Mutating an antibody Fv against a VapC family toxin

The starting design was an antibody Fv set against a largely helical surface of a type II toxin-antitoxin system VapC family toxin from a Candidatus Pacearchaeota archaeon. All structures and binding effects described here were predicted by computation, and none was measured.

Target sequence: MEDSVCLDTDILIDLLRNKQEVVKWINENQEKVTLATTIINVFELYCGIYNYEFPEKKIEAVEELLSTLIILDLSLDIVQNASKEYGKLRKEGQLIGNEDLLIGATAFSAGFVLKTNNKKHFERIKGLKLI

Starting design: VH: QVQLQESGAELVRPGASVKLSCKASGYTDFPPGVNWVKQRPGQGLEWIGNIDLLDDLINYNQKFKDKATLTVDKSSNTAYIQLSSPTSEDSAVYYCTRYYSKEVYWGQGTTLTVSA VL: DIQLTQSPALMSASPGEKVTMTCSASSSRRPVYWYQQKPRSSPKPWIYLTSNLASGVPARFSGSGSGTSYSLTISSMEAEDAATYYCQQRGIFLRTFGGGTKLELK

Structure prediction before any mutation:
Amino acid sequence: MEDSVCLDTDILIDLLRNKQEVVKWINENQEKVTLATTIINVFELYCGIYNYEFPEKKIEAVEELLSTLIILDLSLDIVQNASKEYGKLRKEGQLIGNEDLLIGATAFSAGFVLKTNNKKHFERIKGLKLI
Amino acid sequence: QVQLQESGAELVRPGASVKLSCKASGYTDFPPGVNWVKQRPGQGLEWIGNIDLLDDLINYNQKFKDKATLTVDKSSNTAYIQLSSPTSEDSAVYYCTRYYSKEVYWGQGTTLTVSA
Amino acid sequence: DIQLTQSPALMSASPGEKVTMTCSASSSRRPVYWYQQKPRSSPKPWIYLTSNLASGVPARFSGSGSGTSYSLTISSMEAEDAATYYCQQRGIFLRTFGGGTKLELK
Repeated sequence: MEDSVCLDTDILIDLLRNKQEVVKWINENQEKVTLATTIINVFELYCGIYNYEFPEKKIEAVEELLSTLIILDLSLDIVQNASKEYGKLRKEGQLIGNEDLLIGATAFSAGFVLKTNNKKHFERIKGLKLI
Repeated sequence: QVQLQESGAELVRPGASVKLSCKASGYTDFPPGVNWVKQRPGQGLEWIGNIDLLDDLINYNQKFKDKATLTVDKSSNTAYIQLSSPTSEDSAVYYCTRYYSKEVYWGQGTTLTVSA
Repeated sequence: DIQLTQSPALMSASPGEKVTMTCSASSSRRPVYWYQQKPRSSPKPWIYLTSNLASGVPARFSGSGSGTSYSLTISSMEAEDAATYYCQQRGIFLRTFGGGTKLELK
């Protein structure tokens, strides 16, 4: 079992929607592992919410969820490393989205395993562990 | 600004079920993340559970799972805690709390006294 | 690891002294929140997300954390700071309070 788990945006959305598989996983692991997400995941959550007509209720739910997570920040070093990975993946014809690249680089730099339903994209980031 | 108004003090006999209330005032539906906290006289704070109203999930501290029942009436913006089979160990101040704008807001507390 | 240990349970400080109290989790990190409680009052938010001062909290207060160890510091004790301070970890489905540190004016 990994000691530090970073939750990708899709996992956070599933949790906010009370998806039973995610709820079960959190209940089984929350006392054993450090749970985090990245500042890029936070951006993605808020972008999804501000498209709604009445976002205040959803904003409050997101804020409460985020109050329970460590937020992994970007740094100049992370951005530079992600940019190097971008160039490598481009040359290999295996580009992934910029947000996913930044999420993966941030989780990797902090020593976190990334929990995601989008493993095919994140598998392209060398050294990043997925669950 | 969110305000939490709790019901008045209660004196009950052992075994008589009791229901305490917490009314949220604000501009919208009952806010998510309303929590209940117990504090016995001269003692620390214990989290009882919360209501996550976005997906209707109610979470309990395992210690209180057979003692407390949390409910909400969205039409009145009021959360409730019902305590089953109260004993002297249940005599305490009961707070409702809400996370909003990076801070936790607290109601004024309801004192419950369970007579001997 | 849902237990938080606050130390010391009771301490005294004279006006002007630096005060530090600690809050330790057994194994995992979560955001830590601090509350100040005075007699006959509900707790007040004091520090959120480990190191940020809540609205209206004097600048002499600070919070820090590394690993599973967290602290609240008062750079220079004032009489109004005498209170009980509680830390809390907020997990997704779990909230845990520490046992409290009672700070008295010496």

Residues are numbered sequentially along each chain, without an antibody numbering scheme. In light-chain CDR-L3, I92 lay against target L15, I26, L65 and L69, while F93 covered target V23, I26, N27 and Q30. Light-chain R90 and R95 formed salt bridges with target E64, and CDR-L1 made hydrogen bonds to target Q30, T34 and S67. Heavy-chain P32, Y99 and Y100 rested along the acidic target helix bearing E60, E63 and E64, while CDR-H2 reached target L16 and N18. Each trial was built on, and compared with, the best design up to that point, called the current lead.

Trial 1. Heavy-chain L57F + light-chain F93Y was predicted to bind better than the starting design. In CDR-H2, L57 had only grazed target N18, whereas the larger phenylalanine lay against both N18 and V23. Heavy-chain D55 also gained a hydrogen bond to target N18, and heavy-chain L54 reached target K57. Light-chain Y93 kept the contacts of F93, although neighbouring I92 lost target L15. The added ring surface at heavy-chain 57 was a plausible source of the gain, but it was not tested alone. Both mutations were carried forward.

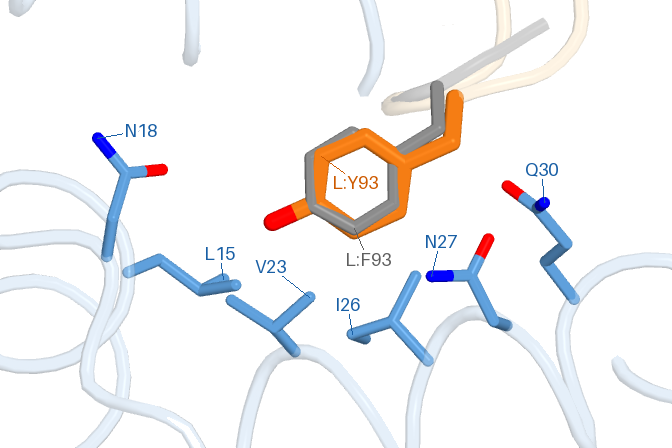
Light-chain F93Y near target V23, I26, N27 and Q30, with the old side chain in gray, the new one in orange and target residues in blue. The close-ups each come from a single predicted structure, whose polar contacts are dashed; some don't hold up in repeat predictions, and the text doesn't count them.

Trial 2. With light-chain S28N + Y93L, predicted affinity decreased. In CDR-L1, N28 settled against target V33, which the serine had only brushed. L93 retained target I26, N27 and Q30 but no longer reached V23, suggesting that leucine covered this patch less fully than an aromatic ring. The recently gained contacts of heavy-chain L54 and D55 also disappeared. The current lead was unchanged.

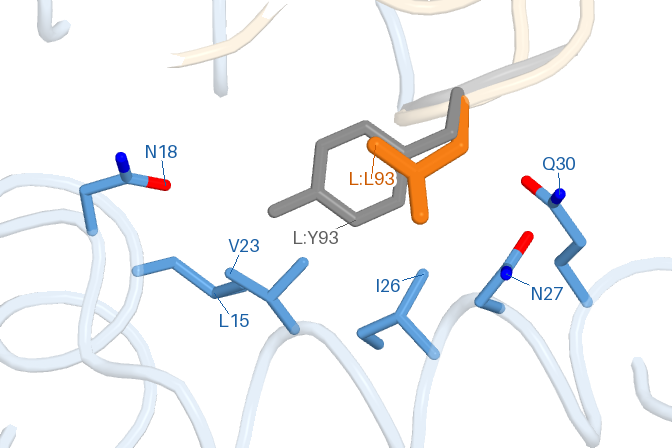
Light-chain Y93L among target V23, I26, N27 and Q30.

Trial 3. Heavy-chain P31E + Y99N was inferior by the score. In CDR-H1, the new glutamate reached target K57, where proline had made no steady contact. In CDR-H3, however, Y99 had spanned target E63, E64 and S67, and the small asparagine merely skimmed E64. A salt bridge from heavy-chain R98 to target E60 was lost too. Removing the ring, or adding negative charge near an acidic helix, could each have been costly, and neither mutation was kept.

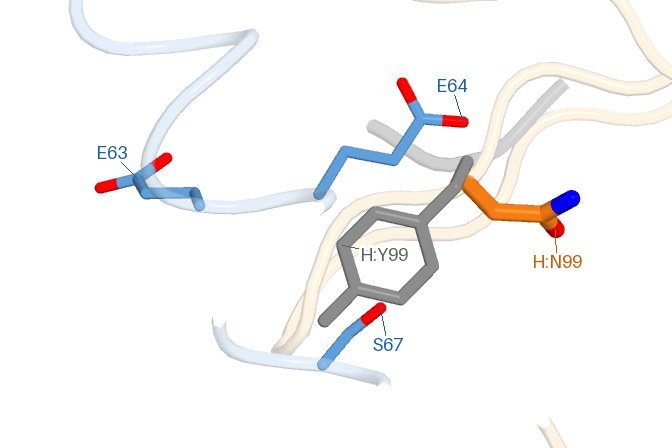
Heavy-chain Y99N beside target E63, E64 and S67.

Trial 4. Predicted binding was weaker for heavy-chain F30T + L53P + Y99G with light-chain Y93F. Heavy-chain P53 gave up the leucine's contact with target A61, and G99 lost the tyrosine's hold on the same helix. Heavy-chain 30 stayed marginal, and light-chain F93 matched the contacts of Y93. New hydrogen bonds, from the heavy-chain G33 backbone to target E64 and from heavy-chain Y100 to target E63, apparently did not make up for the lost side-chain surface. The set was discarded.

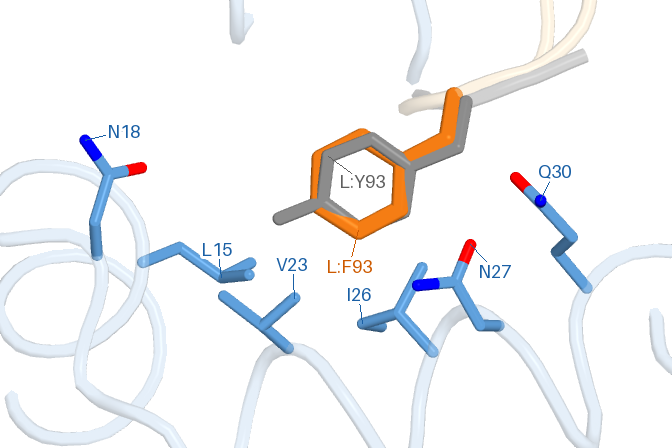
Light-chain Y93F with target V23, I26, N27 and Q30.

Trial 5. Heavy-chain F57Y + Y100F left predicted binding about the same. Y57 made only glancing contact with target N18, V23 and N27, where phenylalanine had sat more closely against N18 and V23. F100 rested on target E60 just as tyrosine had. Neither hydroxyl seemed decisive, although opposing effects could have cancelled. The current lead stayed.

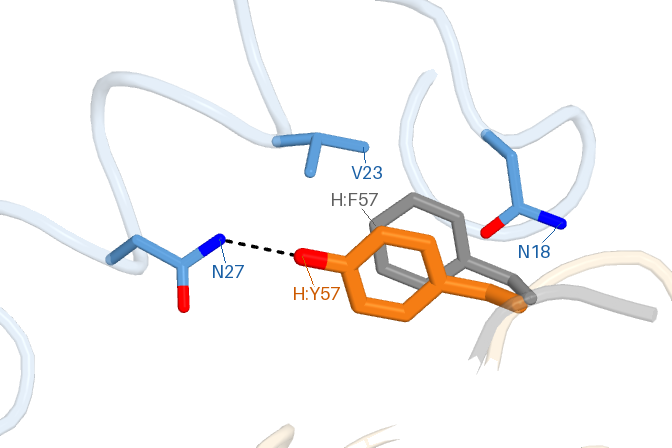
Heavy-chain F57Y near target N18, V23 and N27.

Trial 6. Heavy-chain L53Y + light-chain R90S was predicted to bind far worse. The complex could not be modelled with confidence, so no new contacts could be read. In the current lead, heavy-chain L53 had touched target A61, and light-chain R90 had lain loosely by target E64, S67 and T68. A tyrosine may have crowded the helix, or the arginine's charge may have mattered more than its light contacts implied. Both mutations were dropped.

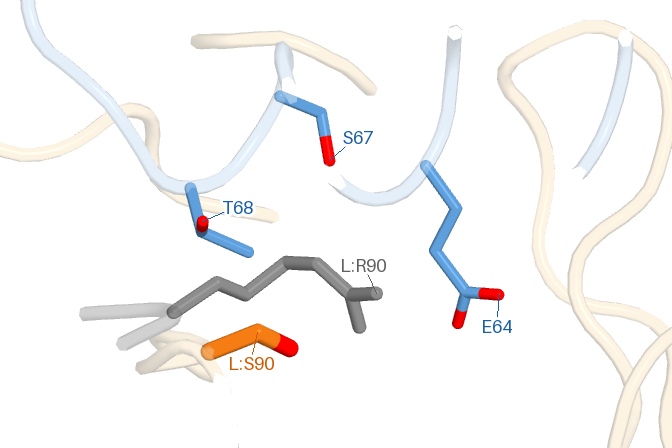
Light-chain R90S and target E64, S67 and T68.

Trial 7. Heavy-chain F30Y + D52F + L53I with light-chain Y93F was predicted to improve binding. Heavy-chain F30 had scarcely met target K57, but Y30 lay along E56, K57 and E60 and made a hydrogen bond to E60. Heavy-chain I53 touched target E60 as well as A61. Heavy-chain F52 exchanged the aspartate's hydrogen bond to target N18 for a faint contact with E64, removing a negative charge near that glutamate. Light-chain F93 kept the same partners, and I92 regained target L15. A better fit to the acidic helix was a reasonable explanation, though credit could not be divided. This became the current lead.

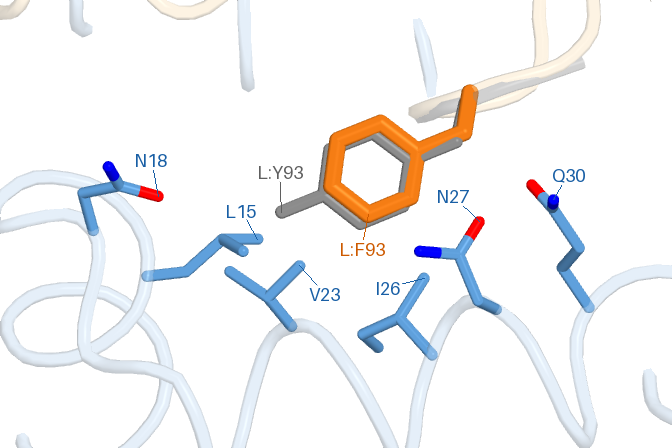
Light-chain Y93F alongside target L15, V23, I26, N27 and Q30.

Trial 8. Predicted affinity increased with heavy-chain Y100M + light-chain G91T. Heavy-chain M100 stayed against target E60 but lacked the tyrosine's hydrogen bond to E56, and heavy-chain Y30 and I53 also lost contacts on that helix. In CDR-L3, G91 had only brushed target T68, whereas T91 both leaned on and hydrogen-bonded to target Q30. The light-chain I92 backbone bonded to Q30 too, while light-chain S28 and R30 gained bonds to the backbone of target K32 and E31, respectively. This richer polar network probably outweighed the heavy-chain losses. Both mutations were adopted.

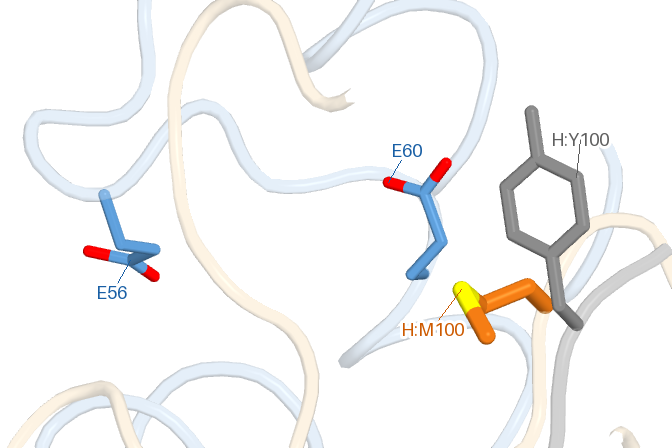
Heavy-chain Y100M beside target E56 and E60.

Trial 9. Heavy-chain Y99W + light-chain S28A was roughly level with the current lead by the score. Heavy-chain W99 only skimmed target E64, losing the tyrosine's broader contact. Light-chain A28 kept target V33 but lost T34 and the hydrogen bond to the K32 backbone. Heavy-chain I53 recovered target A61, yet the contacts did not readily explain why these losses cost so little. Neither mutation was retained.

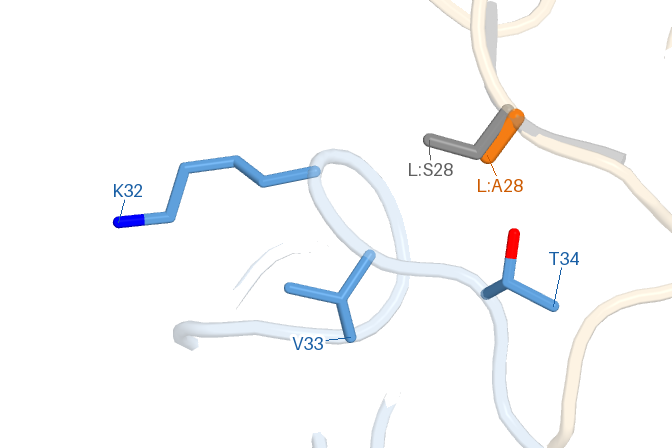
Light-chain S28A next to target K32, V33 and T34.

Trial 10. Heavy-chain M100G + light-chain R30E was predicted to impair binding. Heavy-chain G100 lost the methionine's contact with target E60. Light-chain R30 had donated hydrogen bonds to the backbone of target Q30, E31 and V33, which a glutamate carboxylate could not do. E30 met target I70 instead, and the bonds of neighbouring CDR-L1 residues rearranged. Losing the donor and placing an acid near target E31 were likely liabilities, though the glycine may have contributed. The current lead stood.

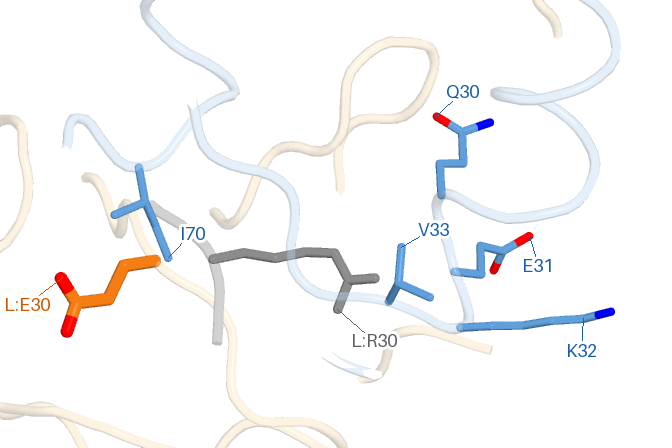
Light-chain R30E with target Q30, E31, V33 and I70.

Trial 11. For heavy-chain L54K + light-chain F93L, predicted binding was much weaker. Heavy-chain L54 had rested on target A61, while lysine found no steady partner despite the glutamates nearby. Light-chain L93 fell short of target L15 and V23, both reached by phenylalanine. As in trial 2, leucine seemed to leave hydrophobic surface uncovered, though again it was not the only change. The pair was set aside.

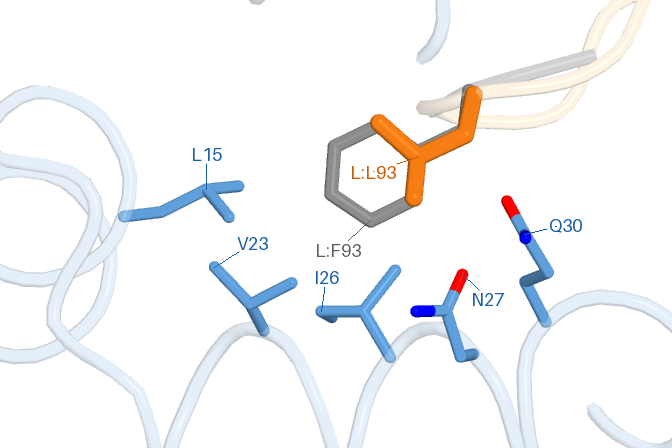
Light-chain F93L among target L15, V23, I26, N27 and Q30.

Trial 12. Light-chain S28N + F93Y was predicted to bind worse. N28 reproduced the serine's contacts with target K32, V33 and T34. Y93 kept most of the phenylalanine's partners, but both it and light-chain I92 lost target L15, and heavy-chain L54 left target A61. The hydroxyl may have kept CDR-L3 from seating fully, a cost that the accompanying mutation could have masked in trial 1. The current lead was kept.

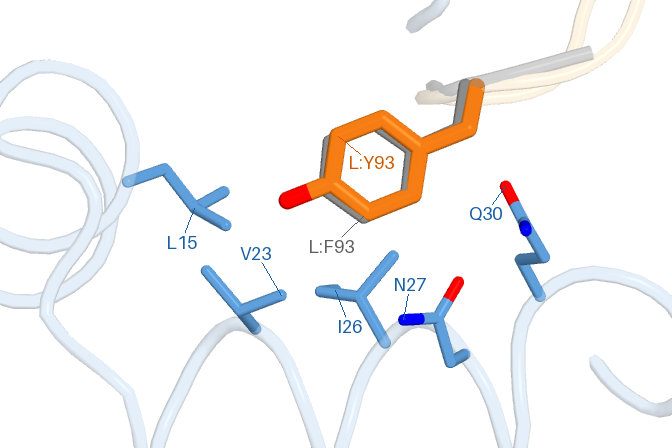
Light-chain F93Y near target L15, V23, I26, N27 and Q30.

Trial 13. Heavy-chain F52I + light-chain Y33D was superior by the score. Heavy-chain I52 lay against target E64, as F52 had come to do. The heavy-chain I53 backbone gained a hydrogen bond to E64, and heavy-chain F57 gained contact with target L15 and N18. Light-chain D33 gave up the tyrosine's contact and hydrogen bond with target S67 and found no replacement. Heavy-chain M100 and light-chain S28 and R30 also lost interactions. The smaller residue at heavy-chain 52 may have let CDR-H2 settle closer, but the contacts only partly explained the gain. Both mutations entered the current lead.

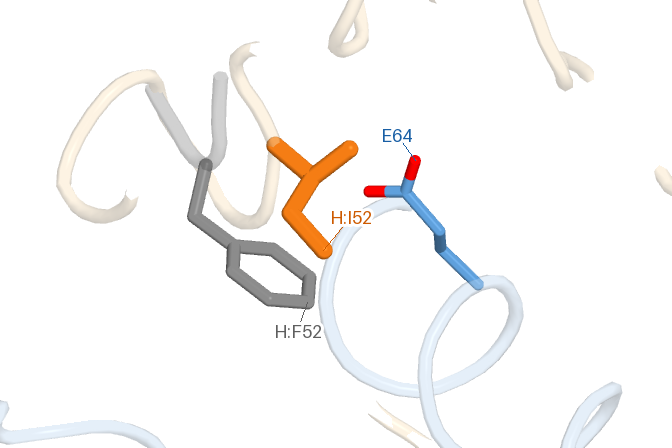
Heavy-chain F52I beside target E64.

Trial 14. Predicted affinity decreased sharply with heavy-chain M100I + light-chain I92Q. No reliable binding arrangement emerged. Heavy-chain M100 had been only marginally in contact with target E60, whereas light-chain I92 had filled a hydrophobic pocket of target L15, I26, L35, L65 and L69. Placing a polar amide among those side chains was the likelier cause, although it was not isolated. Neither mutation went forward.

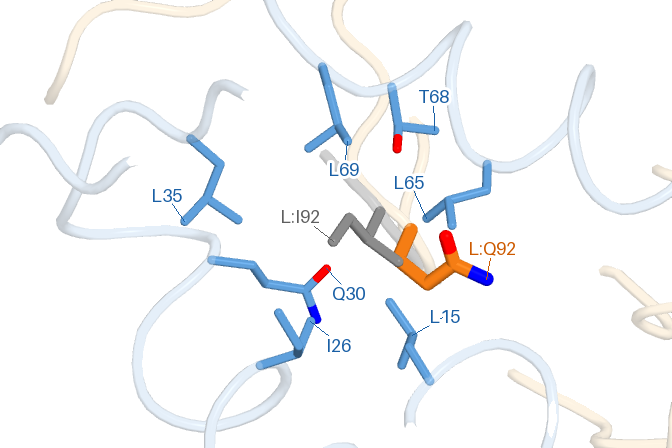
Light-chain I92Q and target L15, I26, L35, L65 and L69.

Trial 15. Heavy-chain G33L + light-chain I92V was inferior to the current lead by the score. Heavy-chain L33 made firmer contact with target E64 than glycine had. Light-chain V92 kept target I26 and L65 and its backbone bond to Q30, but no longer reached L15, L35 or L69. Light-chain P31 also lost target I70. The pocket seemed to require enough length as well as hydrophobicity, since valine is just one carbon smaller than isoleucine. The pair was not adopted.

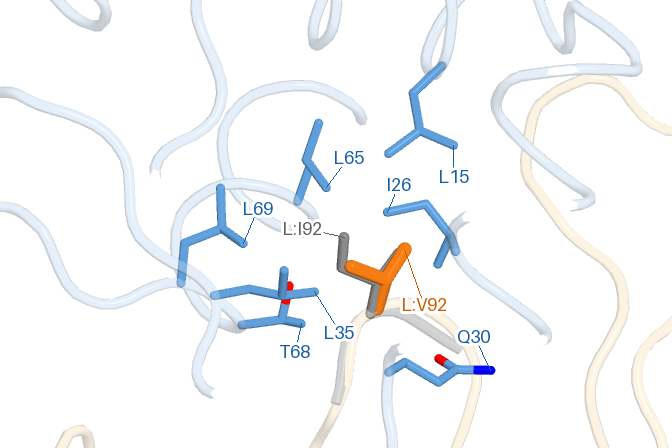
Light-chain I92V amid target L15, I26, L35, L65 and L69.

Trial 16. Light-chain T91S + F93Y was predicted to impair binding greatly. S91 preserved the threonine's contact and hydrogen bond with target Q30, while Y93 again lost target L15. Heavy-chain I53, L54 and F57 lost interactions with target E64, A61 and L15, respectively, although others appeared, including a salt bridge from light-chain R95 to target E64. Small changes in CDR-L3 may have shifted the whole Fv, but the contacts did not account for the size of the decline. Both mutations were dropped.

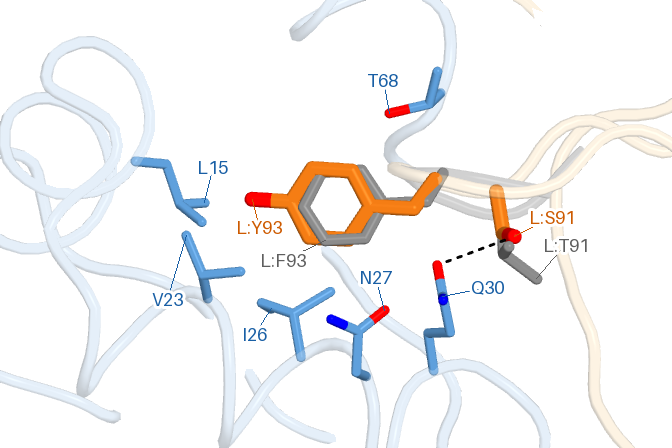
Light-chain T91S + F93Y with target L15, V23, I26, Q30 and T68.

The best design overall came from trial 13. It had a confidently modelled interface and was predicted to bind far better than the starting design. It carried heavy-chain F30Y + D52I + L53I + L57F + Y100M and light-chain Y33D + G91T, with light-chain 93 back at phenylalanine.

Final design: VH: QVQLQESGAELVRPGASVKLSCKASGYTDYPPGVNWVKQRPGQGLEWIGNIIILDDFINYNQKFKDKATLTVDKSSNTAYIQLSSPTSEDSAVYYCTRYMSKEVYWGQGTTLTVSA VL: DIQLTQSPALMSASPGEKVTMTCSASSSRRPVDWYQQKPRSSPKPWIYLTSNLASGVPARFSGSGSGTSYSLTISSMEAEDAATYYCQQRTIFLRTFGGGTKLELK

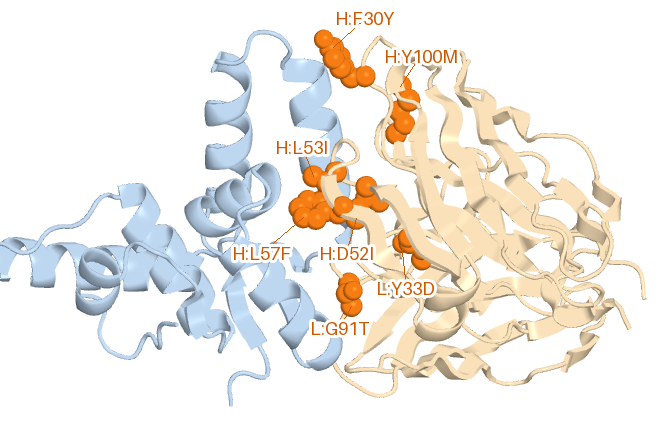
The whole final complex, with the target in pale blue, the binder in pale orange and side chains that differ from the start as orange spheres.

Since every trial combined mutations, the preferences of this target remain inferences. The predictions favored a hydrophobic center: isoleucine at light-chain 92 in the pocket of target L15, I26, L35, L65 and L69, with phenylalanines at light-chain 93 and heavy-chain 57 covering L15 and V23. Beside it, they favored hydrogen bonding, with threonine at light-chain 91 engaging target Q30 and arginine at light-chain 30 donating to the nearby target backbone. Along the acidic helix, they favored uncharged bulk: branched aliphatic residues at heavy-chain 52 to 54, tyrosine at heavy-chain 30 and a large aromatic at heavy-chain 99.

The predictions disfavored designs with a polar or shorter residue at light-chain 92, leucine at light-chain 93 or, in later leads, tyrosine there. They also went against designs that replaced light-chain R30 or R90, shrank light-chain T91 or heavy-chain Y99, or put proline or tyrosine at heavy-chain 53 or lysine at heavy-chain 54.